The target is CE1920, a Corynebacterium protein of the UPF0102 family, and the binder is a 118-residue nanobody.

Target sequence, possibly one domain of the protein: MKTEKQKLGAVGENLVATHYVRRGYGIVERNVRYPFGELDLIVEDSDGTTVFVEVKTRRGTGFGAAESVTGRKLTRMRRAATTWLQGRHYREIRFDVVTVVIDPTTGGYVLDHFEGVDDGAR

Starting nanobody: EVQLVESGGGLVQPGGSLTLSCAASGSISSMLLLAWYRQAPGKKRELVAGITSDGDTFYMDSVKGRFTISRDNAKNSVYLQMNSLRAEDTAVYYCAAFGFYGNRAGYWGQGTLVTVSS

Predicted starting complex, target first:
Amino acid sequence: MKTEKQKLGAVGENLVATHYVRRGYGIVERNVRYPFGELDLIVEDSDGTTVFVEVKTRRGTGFGAAESVTGRKLTRMRRAATTWLQGRHYREIRFDVVTVVIDPTTGGYVLDHFEGVDDGAR
Amino acid sequence: EVQLVESGGGLVQPGGSLTLSCAASGSISSMLLLAWYRQAPGKKRELVAGITSDGDTFYMDSVKGRFTISRDNAKNSVYLQMNSLRAEDTAVYYCAAFGFYGNRAGYWGQGTLVTVSS
């Protein structure tokens, strides 16, 4: 049986995947794991940019919580992305963070999308 | 493993209509999202329309009001009704199905060509 945390993460990842498809992306791969890092969701935009997405899901009230990926997490994501990109065609890459806060009383949610987090202050 | 096969493409005059079909070899009722994309020669593939497992639909702006996506879970099929076709709708149209977390990320058809020309 999956834990409550695993069930919550799966719901959040599905909501984020839907969010990207609604914005015109195609989903390339999900839940890529390496010993040195992992990639929650990989999508491609209409321009051919490959986007590596970190999904953060929690329960709470409707405030979007958090916001940045730590420098160590970003380093691990870059290592995983580099390995994943070997032998693949791509034009540009981007790293995004998407947070989902699920309201436990209604089942509604708030999604915050932070594009291009490794570009610094953006 | 799910295979998707599109059909219904062809040559049609501007203002005309076509219905595209996508037949799946397995159940589509277990998919998170079903979608149609298209790719015109020399251009990037773009989303045309999508339908969620809950039946919510969404469309790219240029086709809204002219195209309708639908699905029939009993027939394992996805449809795209295309009305008021324009030359810029000329493209190869692809059916895609995306699974829930824990399933394969997605399945894609081989495409069906739609040509809108007088």
């Amino acid at each position: 049986m999956k834990t409550e945390k695993q069930k919550l993460g799966a719901v959040g990842e599905n909501l984020v995947a839907t969010h990207y498809v609604r914005r015109g992306y195609g989903i390339v791969e999900r839940n890529v794991r390496y010993p040195f890092g992992e990639l929650d969701l990989i999508v491609e935009d209409s321009d051919g940019t490959t986007v590596f997405v970190e999904v953060k899901t929690r329960r709470g009230t409707g405030f979007g919580a958090a916001e940045s990926v730590t420098g160590r997490k970003l380093t691990r994501m870059r290592r995983a992305a580099t390995t994943w990109l070997q032998g693949r065609h791509y034009r540009e890459i981007r790293f995004d963070v998407v947070t989902v806060v699920i309201d436990p009383t209604t089942g509604g949610y708030v999604l915050d999308h932070f594009e291009g987090v490794d570009d610094g202050a953006r | 493993e799910v295979q998707l096969v599109e059909s219904g493409g062809g040559l049609v005059q501007p203002g005309g209509s076509l219905t595209l079909s996508c037949a799946a070899s397995g159940s589509i009722s277990s998919m998170l999202l079903l979608a149609w994309y298209r790719q015109a020669p020399g251009k990037k593939r773009e989303l045309v329309a999508g339908i969620t497992s809950d039946g919510d639909t969404f469309y790219m702006d240029s086709v809204k009001g002219r195209f309708t996506i639908s699905r029939d879970n009993a027939k394992n099929s996805v449809y795209l009704q295309m009305n008021s076709l324009r030359a810029e709708d000329t493209a190869v149209y692809y059916c895609a199905a995306f699974g829930f977390y824990g399933n394969r990320a997605g399945y894609w058809g081989q495409g069906t060509l739609v040509t809108v020309s007088s």

Residues are numbered sequentially along each chain, not by an antibody scheme. The site on the target combines a helix face (Asn14, Ala17, Thr18, Val21, Arg22), a strand from Gly26 to Arg30, and the loop residues Gly24, Tyr25, Asn31, Ser46 and Asp47. All structures and binding outcomes here are computed rather than measured.

Each trial makes one or more swaps in the current lead, the best design up to that point, beginning with the starting nanobody.

Problem 1: Is the Leu32→Ser variant, altered in CDR1, a poorer binder than the starting nanobody?

Solution: Yes, it is predicted to be far poorer. Leu32 rests against Asn14 on the target helix, whereas the serine variant has no dependable placement on the target. Serine is short and polar, so it probably cannot supply leucine's packing surface. The starting nanobody remains the current lead.

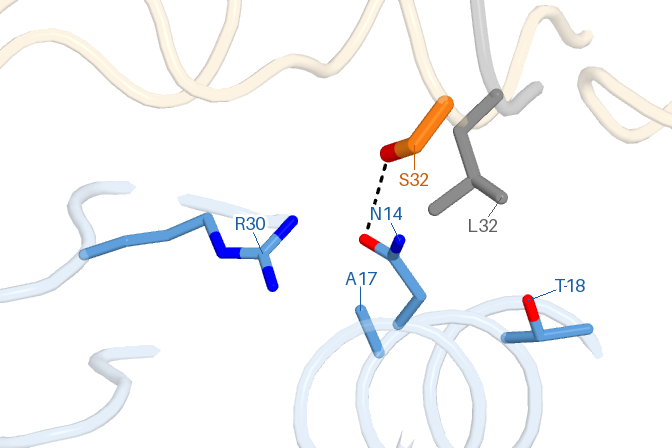
Leu32→Ser, with the old side chain gray, the new one orange, and target Asn14, Ala17, Thr18 and Arg30 blue. Only one of the repeated predictions is pictured each time, with dashes for its possible hydrogen bonds; the text counts only contacts that most of the models share.

Problem 2: How would Asn103→Gly, in CDR3, change the interaction with the target?

Solution: It is predicted to strengthen it. Asn103 has no consistent target contact, while glycine just brushes target Arg30. So light a touch explains little, but shedding the side chain may let the loop bend closer to the target strand. The Gly103 variant becomes the current lead.

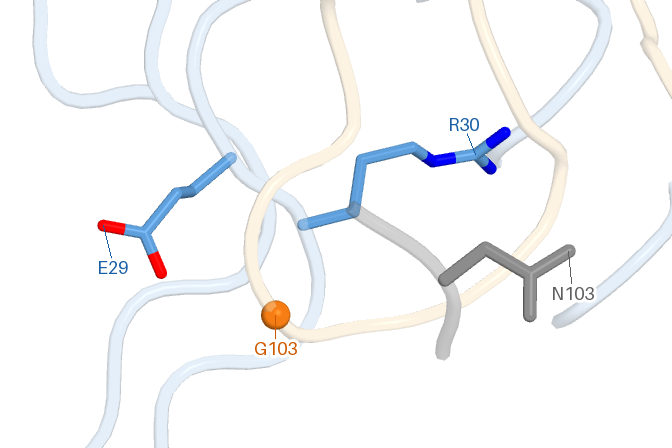
Asn103→Gly beside target Glu29 and Arg30.

Problem 3: Would combining Phe100→Tyr, Tyr101→Trp and Gly103→Asn in CDR3 give a better binder than the current lead?

Solution: No, the prediction is a worse binder. In the current lead, Phe100 grazes target Asn14 and Arg30, and Tyr101 grazes target Arg30 and Asn31. The new Tyr100 packs against target Asn14 and makes a backbone hydrogen bond to Arg30, while Trp101 lies against target Ala10 and Asn31. Position 103 trades a faint contact with target Arg30 for one with Glu29. Fuller contact thus need not mean a better design. Undoing the previous trial may contribute, but the three effects cannot be separated, and none of the swaps is kept.

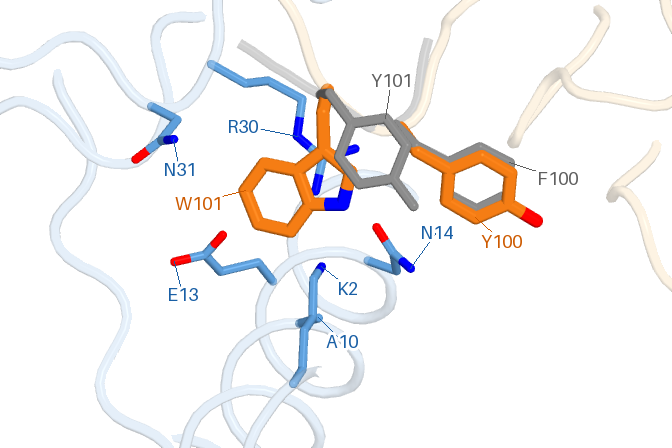
Phe100→Tyr and Tyr101→Trp with target Ala10, Asn14, Arg30 and Asn31.

Problem 4: Is the Gly103→Asp variant a poorer binder than the current lead?

Solution: Yes, it is computed to be poorer. Glycine's light touch on target Arg30 disappears, and aspartate finds no lasting partner, although its charge could in principle pair with that arginine. Like the similarly sized asparagine, it may restrict the loop's shape. Gly103 stays.

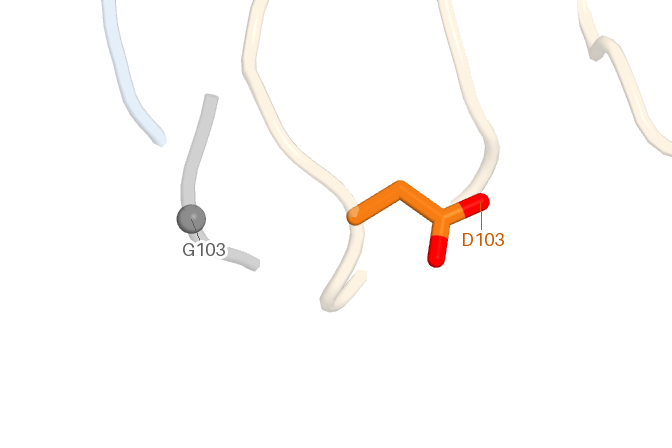
Gly103→Asp, with no target residue near enough to be drawn.

Problem 5: How would Phe58→Asp, in CDR2, change the interaction?

Solution: It is expected to weaken it greatly. Phe58 lies against target Val21 and Arg22, where a ring can cover both the valine and the hydrocarbon stem of the arginine. With aspartate, the complex cannot be modelled reliably. This patch seems to want nonpolar cover more than a countercharge, and Phe58 is retained.

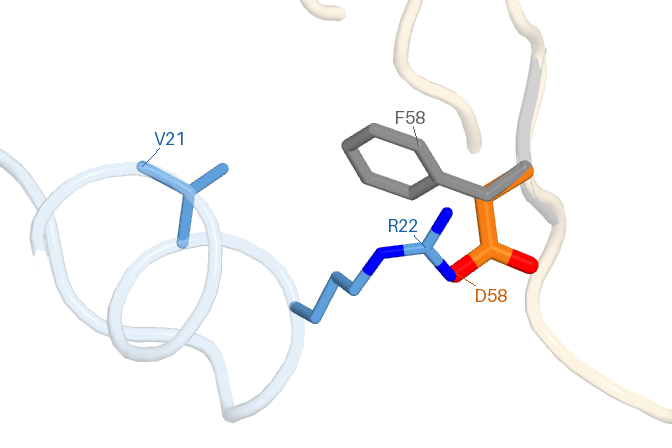
Phe58→Asp beside target Val21 and Arg22.

Problem 6: Would ordering Gly102→Leu, in CDR3, give a better binder than the current lead?

Solution: No, a far worse one is predicted. Both residues only skim target Asn31, so the contacts do not explain the drop. Leucine may disturb the loop's conformation while finding little to pack against. The swap is dropped.

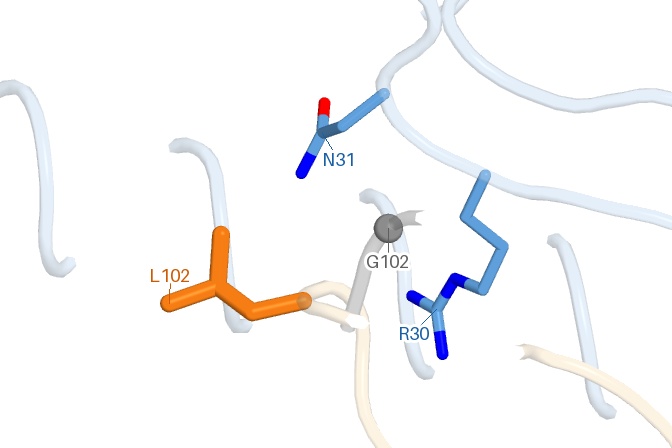
Gly102→Leu near target Arg30 and Asn31.

Problem 7: Is the CDR3 variant Gly99→Glu a poorer binder than the current lead?

Solution: Yes, it is modelled as much poorer. Gly99 hydrogen-bonds through its backbone to target Arg30, and the glutamate variant finds no convincing position on the target. The bond may depend on a close fit or on backbone angles that glycine reaches most easily. Gly99 remains.

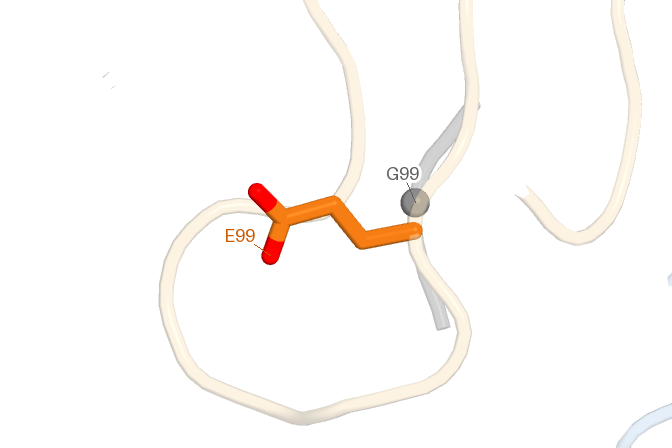
Gly99→Glu, with no target residue within drawing range.

Problem 8: How would Leu33→Tyr, in CDR1, change the interaction?

Solution: It is predicted to weaken it. Leu33 sits against Thr18 and Val21 on the target helix. The variant docks differently, with Tyr33 against target Phe36 and Arg79 and hydrogen-bonded to Thr83. These contacts lie outside the original site, suggesting that the ring is too large for leucine's place on the helix. The current lead is unchanged.

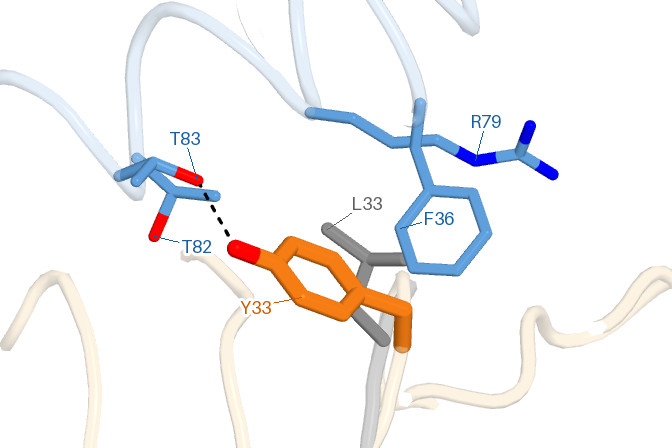
Leu33→Tyr with target Phe36, Arg79, Thr82 and Thr83.

Problem 9: Would ordering Phe98→Tyr, in CDR3, give a better binder?

Solution: No, it is expected to give a much worse one. Phe98 covers target Val21, Gly26 and Ile27, a nonpolar patch between helix and strand. Tyrosine adds only a hydroxyl, yet no trustworthy binding arrangement emerges. That group probably lacks either room or a hydrogen-bond partner, and Phe98 stays.

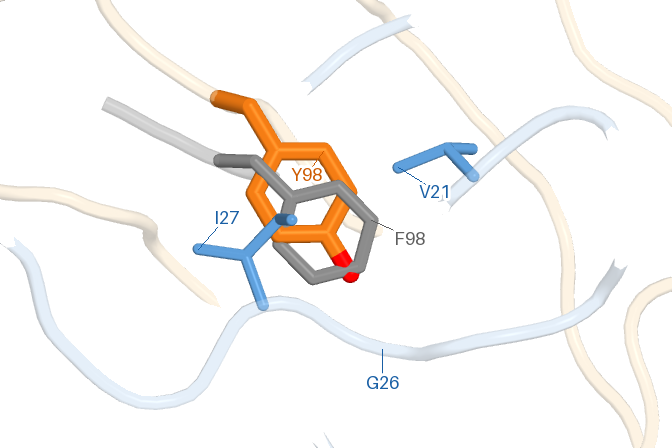
Phe98→Tyr beside target Val21, Gly26 and Ile27.

Problem 10: Is the Phe98→Glu variant a poorer binder than the current lead?

Solution: Yes, far poorer by prediction. The ring that covers target Val21, Gly26 and Ile27 is gone, and the nanobody's placement is again uncertain. Burying a charge against nonpolar groups is costly, and together with the tyrosine result this suggests that the patch tolerates polar groups badly. Phe98 is kept.

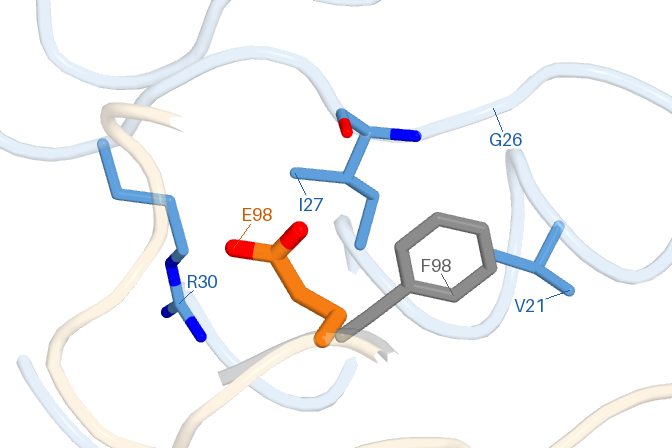
Phe98→Glu with target Val21, Gly26, Ile27 and Arg30.

Problem 11: How would Tyr101→Leu, in CDR3, change the interaction?

Solution: The computed interaction weakens. Leucine brushes target Arg30 and Asn31 just as tyrosine does, so the contacts offer no clear cause. A wholly nonpolar side chain may be a poor match for these polar neighbours. The swap is set aside.

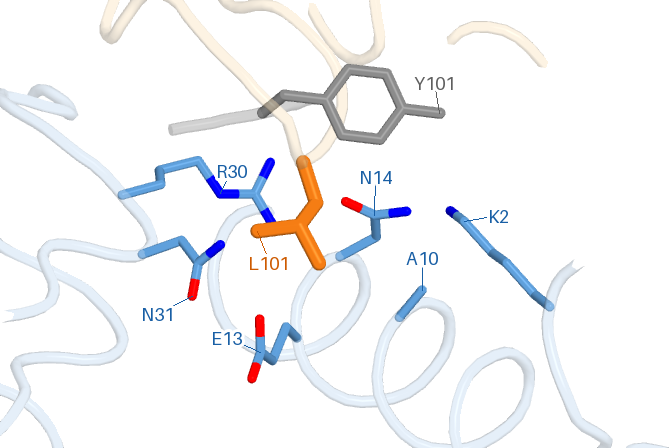
Tyr101→Leu with target Ala10, Glu13, Asn14, Arg30 and Asn31.

Problem 12: Would ordering Tyr101→Val give a better binder than the current lead?

Solution: No, a worse binder is predicted. Valine keeps the glancing contacts with target Arg30 and Asn31, but the backbone hydrogen bond from binder Gly99 to target Arg30 is lost. Valine is nonpolar and branches close to the backbone, which may reshape the loop enough to affect a bond two residues away. It is not carried forward.

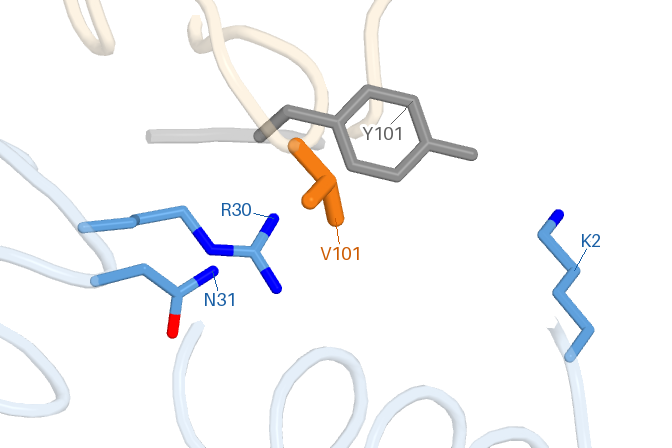
Tyr101→Val near target Lys2, Arg30 and Asn31.

Problem 13: Is the Gly103→Leu variant a poorer binder than the current lead?

Solution: Yes, it is expected to be poorer. Position 103 loses its touch on target Arg30 and gains no stable replacement. New contacts appear in the binder's framework: Lys44 meets target Ser46, Arg45 forms a salt bridge with target Glu44, and Leu47 meets target Gly24. These apparently do not offset the cost of a side chain at 103, so glycine stays.

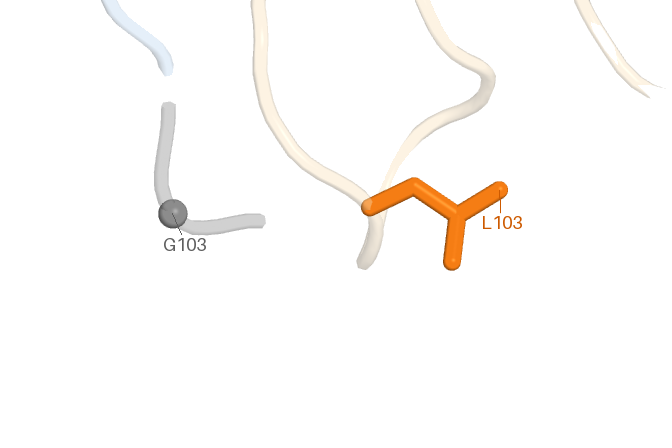
Gly103→Leu, with no target residue close enough to show.

Problem 14: How would Leu33→Trp in CDR1, with Gly103→Asn and Arg104→Ala in CDR3, change the interaction?

Solution: The combination is predicted to weaken it sharply. Beforehand, Leu33 packs against target Thr18 and Val21, Gly103 grazes target Arg30, and Arg104 has no regular target partner. Afterwards, no binding geometry is credible. Bulk at 33 and the loss of Gly103 are both plausible causes given earlier trials, but neither is isolated here. All three swaps are discarded.

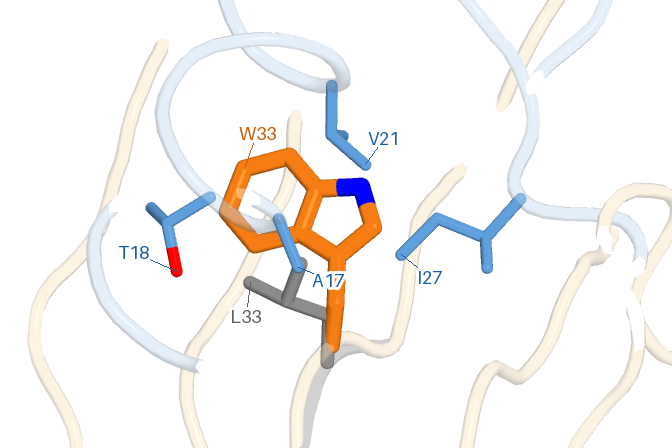
Leu33→Trp beside target Ala17, Thr18, Val21 and Ile27.

Problem 15: Would ordering Tyr101→Leu, Gly102→Pro and Arg104→Gly together give a better binder?

Solution: No, the modelled binder is far worse. In the current lead, Tyr101 skims target Arg30 and Asn31, Gly102 skims target Asn31, and Arg104 makes no sustained contact. The variant cannot be placed with any certainty. Leu101 is already unfavorable alone, and adding a rigid proline and a flexible glycine may reshape CDR3, but each swap's share is unknown. None is kept.

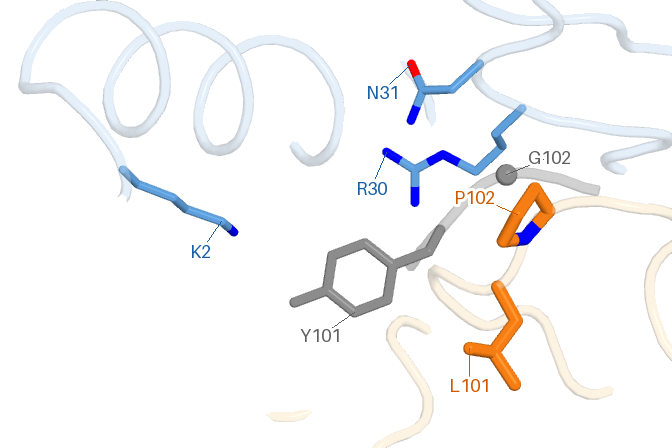
Tyr101→Leu and Gly102→Pro near target Lys2, Arg30 and Asn31.

Problem 16: Is the Tyr101→Ser variant a poorer binder than the current lead?

Solution: No, it is predicted to be a better binder. Tyrosine lightly touches target Arg30 and Asn31, and serine only Arg30, so direct contact does not account for the gain. Unlike leucine and valine, serine is both small and polar, which may suit these neighbours and let the loop settle. The Ser101 variant becomes the current lead.

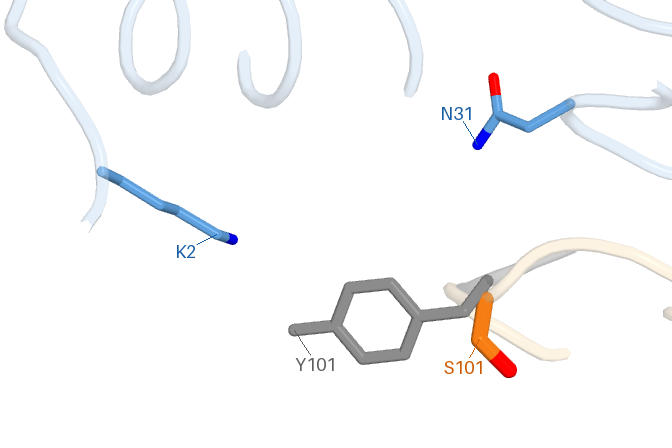
Tyr101→Ser near target Lys2 and Asn31.

Problem 17: How would Gly103→Glu change the interaction?

Solution: It is expected to weaken it. With Ser101 in place, the backbone of Gly103 hydrogen-bonds to the backbone of target Arg30. Glutamate loses this bond and holds no other steady contact. Asparagine, aspartate, leucine and glutamate all trail glycine here, suggesting that backbone freedom matters more than side-chain chemistry. Gly103 is retained.

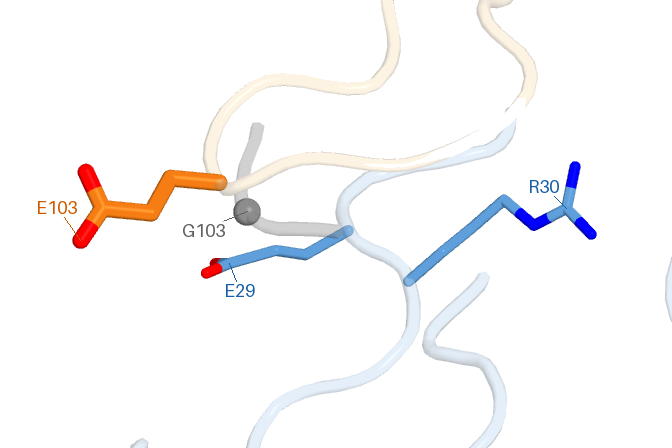
Gly103→Glu beside target Glu29 and Arg30.

Problem 18: Would ordering Leu33→Val in CDR1, with Gly102→Pro and Arg104→Lys in CDR3, give a better binder?

Solution: Yes, a better binder is predicted. Val33 keeps leucine's packing against target Thr18 but gives up Val21. Pro102 sits against target Asn31, where glycine only brushes Arg30 and Asn31. Lys104, like the arginine it replaces, grazes target Val28 and Glu29. Proline may steady the loop in a useful shape, but it also appears in the unfavorable combination of trial 15, and no single swap can take the credit. All three are carried forward.

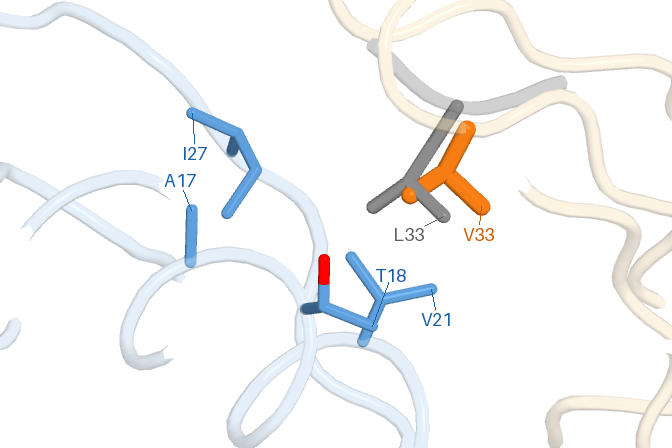
Leu33→Val beside target Ala17, Thr18, Val21 and Ile27.

This last variant is the best overall, with a confidently modelled interface and far better predicted binding than the starting nanobody. It carries Leu33→Val, Tyr101→Ser, Gly102→Pro, Asn103→Gly and Arg104→Lys.

Final nanobody: EVQLVESGGGLVQPGGSLTLSCAASGSISSMLVLAWYRQAPGKKRELVAGITSDGDTFYMDSVKGRFTISRDNAKNSVYLQMNSLRAEDTAVYYCAAFGFSPGKAGYWGQGTLVTVSS

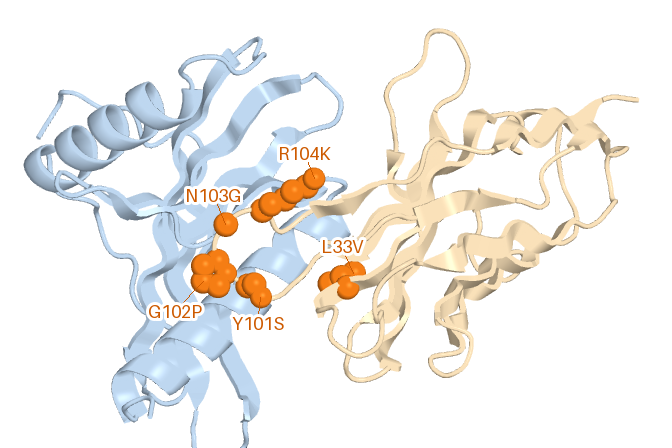
The whole final complex, with the target pale blue, the binder pale orange, and side chains that differ from the start as orange spheres.

Against this target, the predictions favor nonpolar cover of the helix face. Binder Leu32 and Phe100 meet target Asn14, and a modest aliphatic residue at 33 meets target Thr18. Binder Leu47 and Phe58 cover target Val21 and Arg22, while Phe98 spans target Val21, Gly26 and Ile27. The framework adds polar links that no trial tests directly: a hydrogen bond from Tyr37 to the backbone of target Tyr25, and a salt bridge from Lys44 to target Asp47.

Along the target strand, the predictions favor a CDR3 that binds through its backbone, with Gly99 and Gly103 bonded to target Arg30 and Ala105 to target Val28. They prefer a small polar serine at 101, and support Pro102 only in the company of Val33, Ser101 and Lys104. They argue against small polar or charged replacements at 32 and 58, large aromatics at 33, polar groups at 98, leucine or valine at 101, leucine at 102, and giving up either glycine at 99 or 103.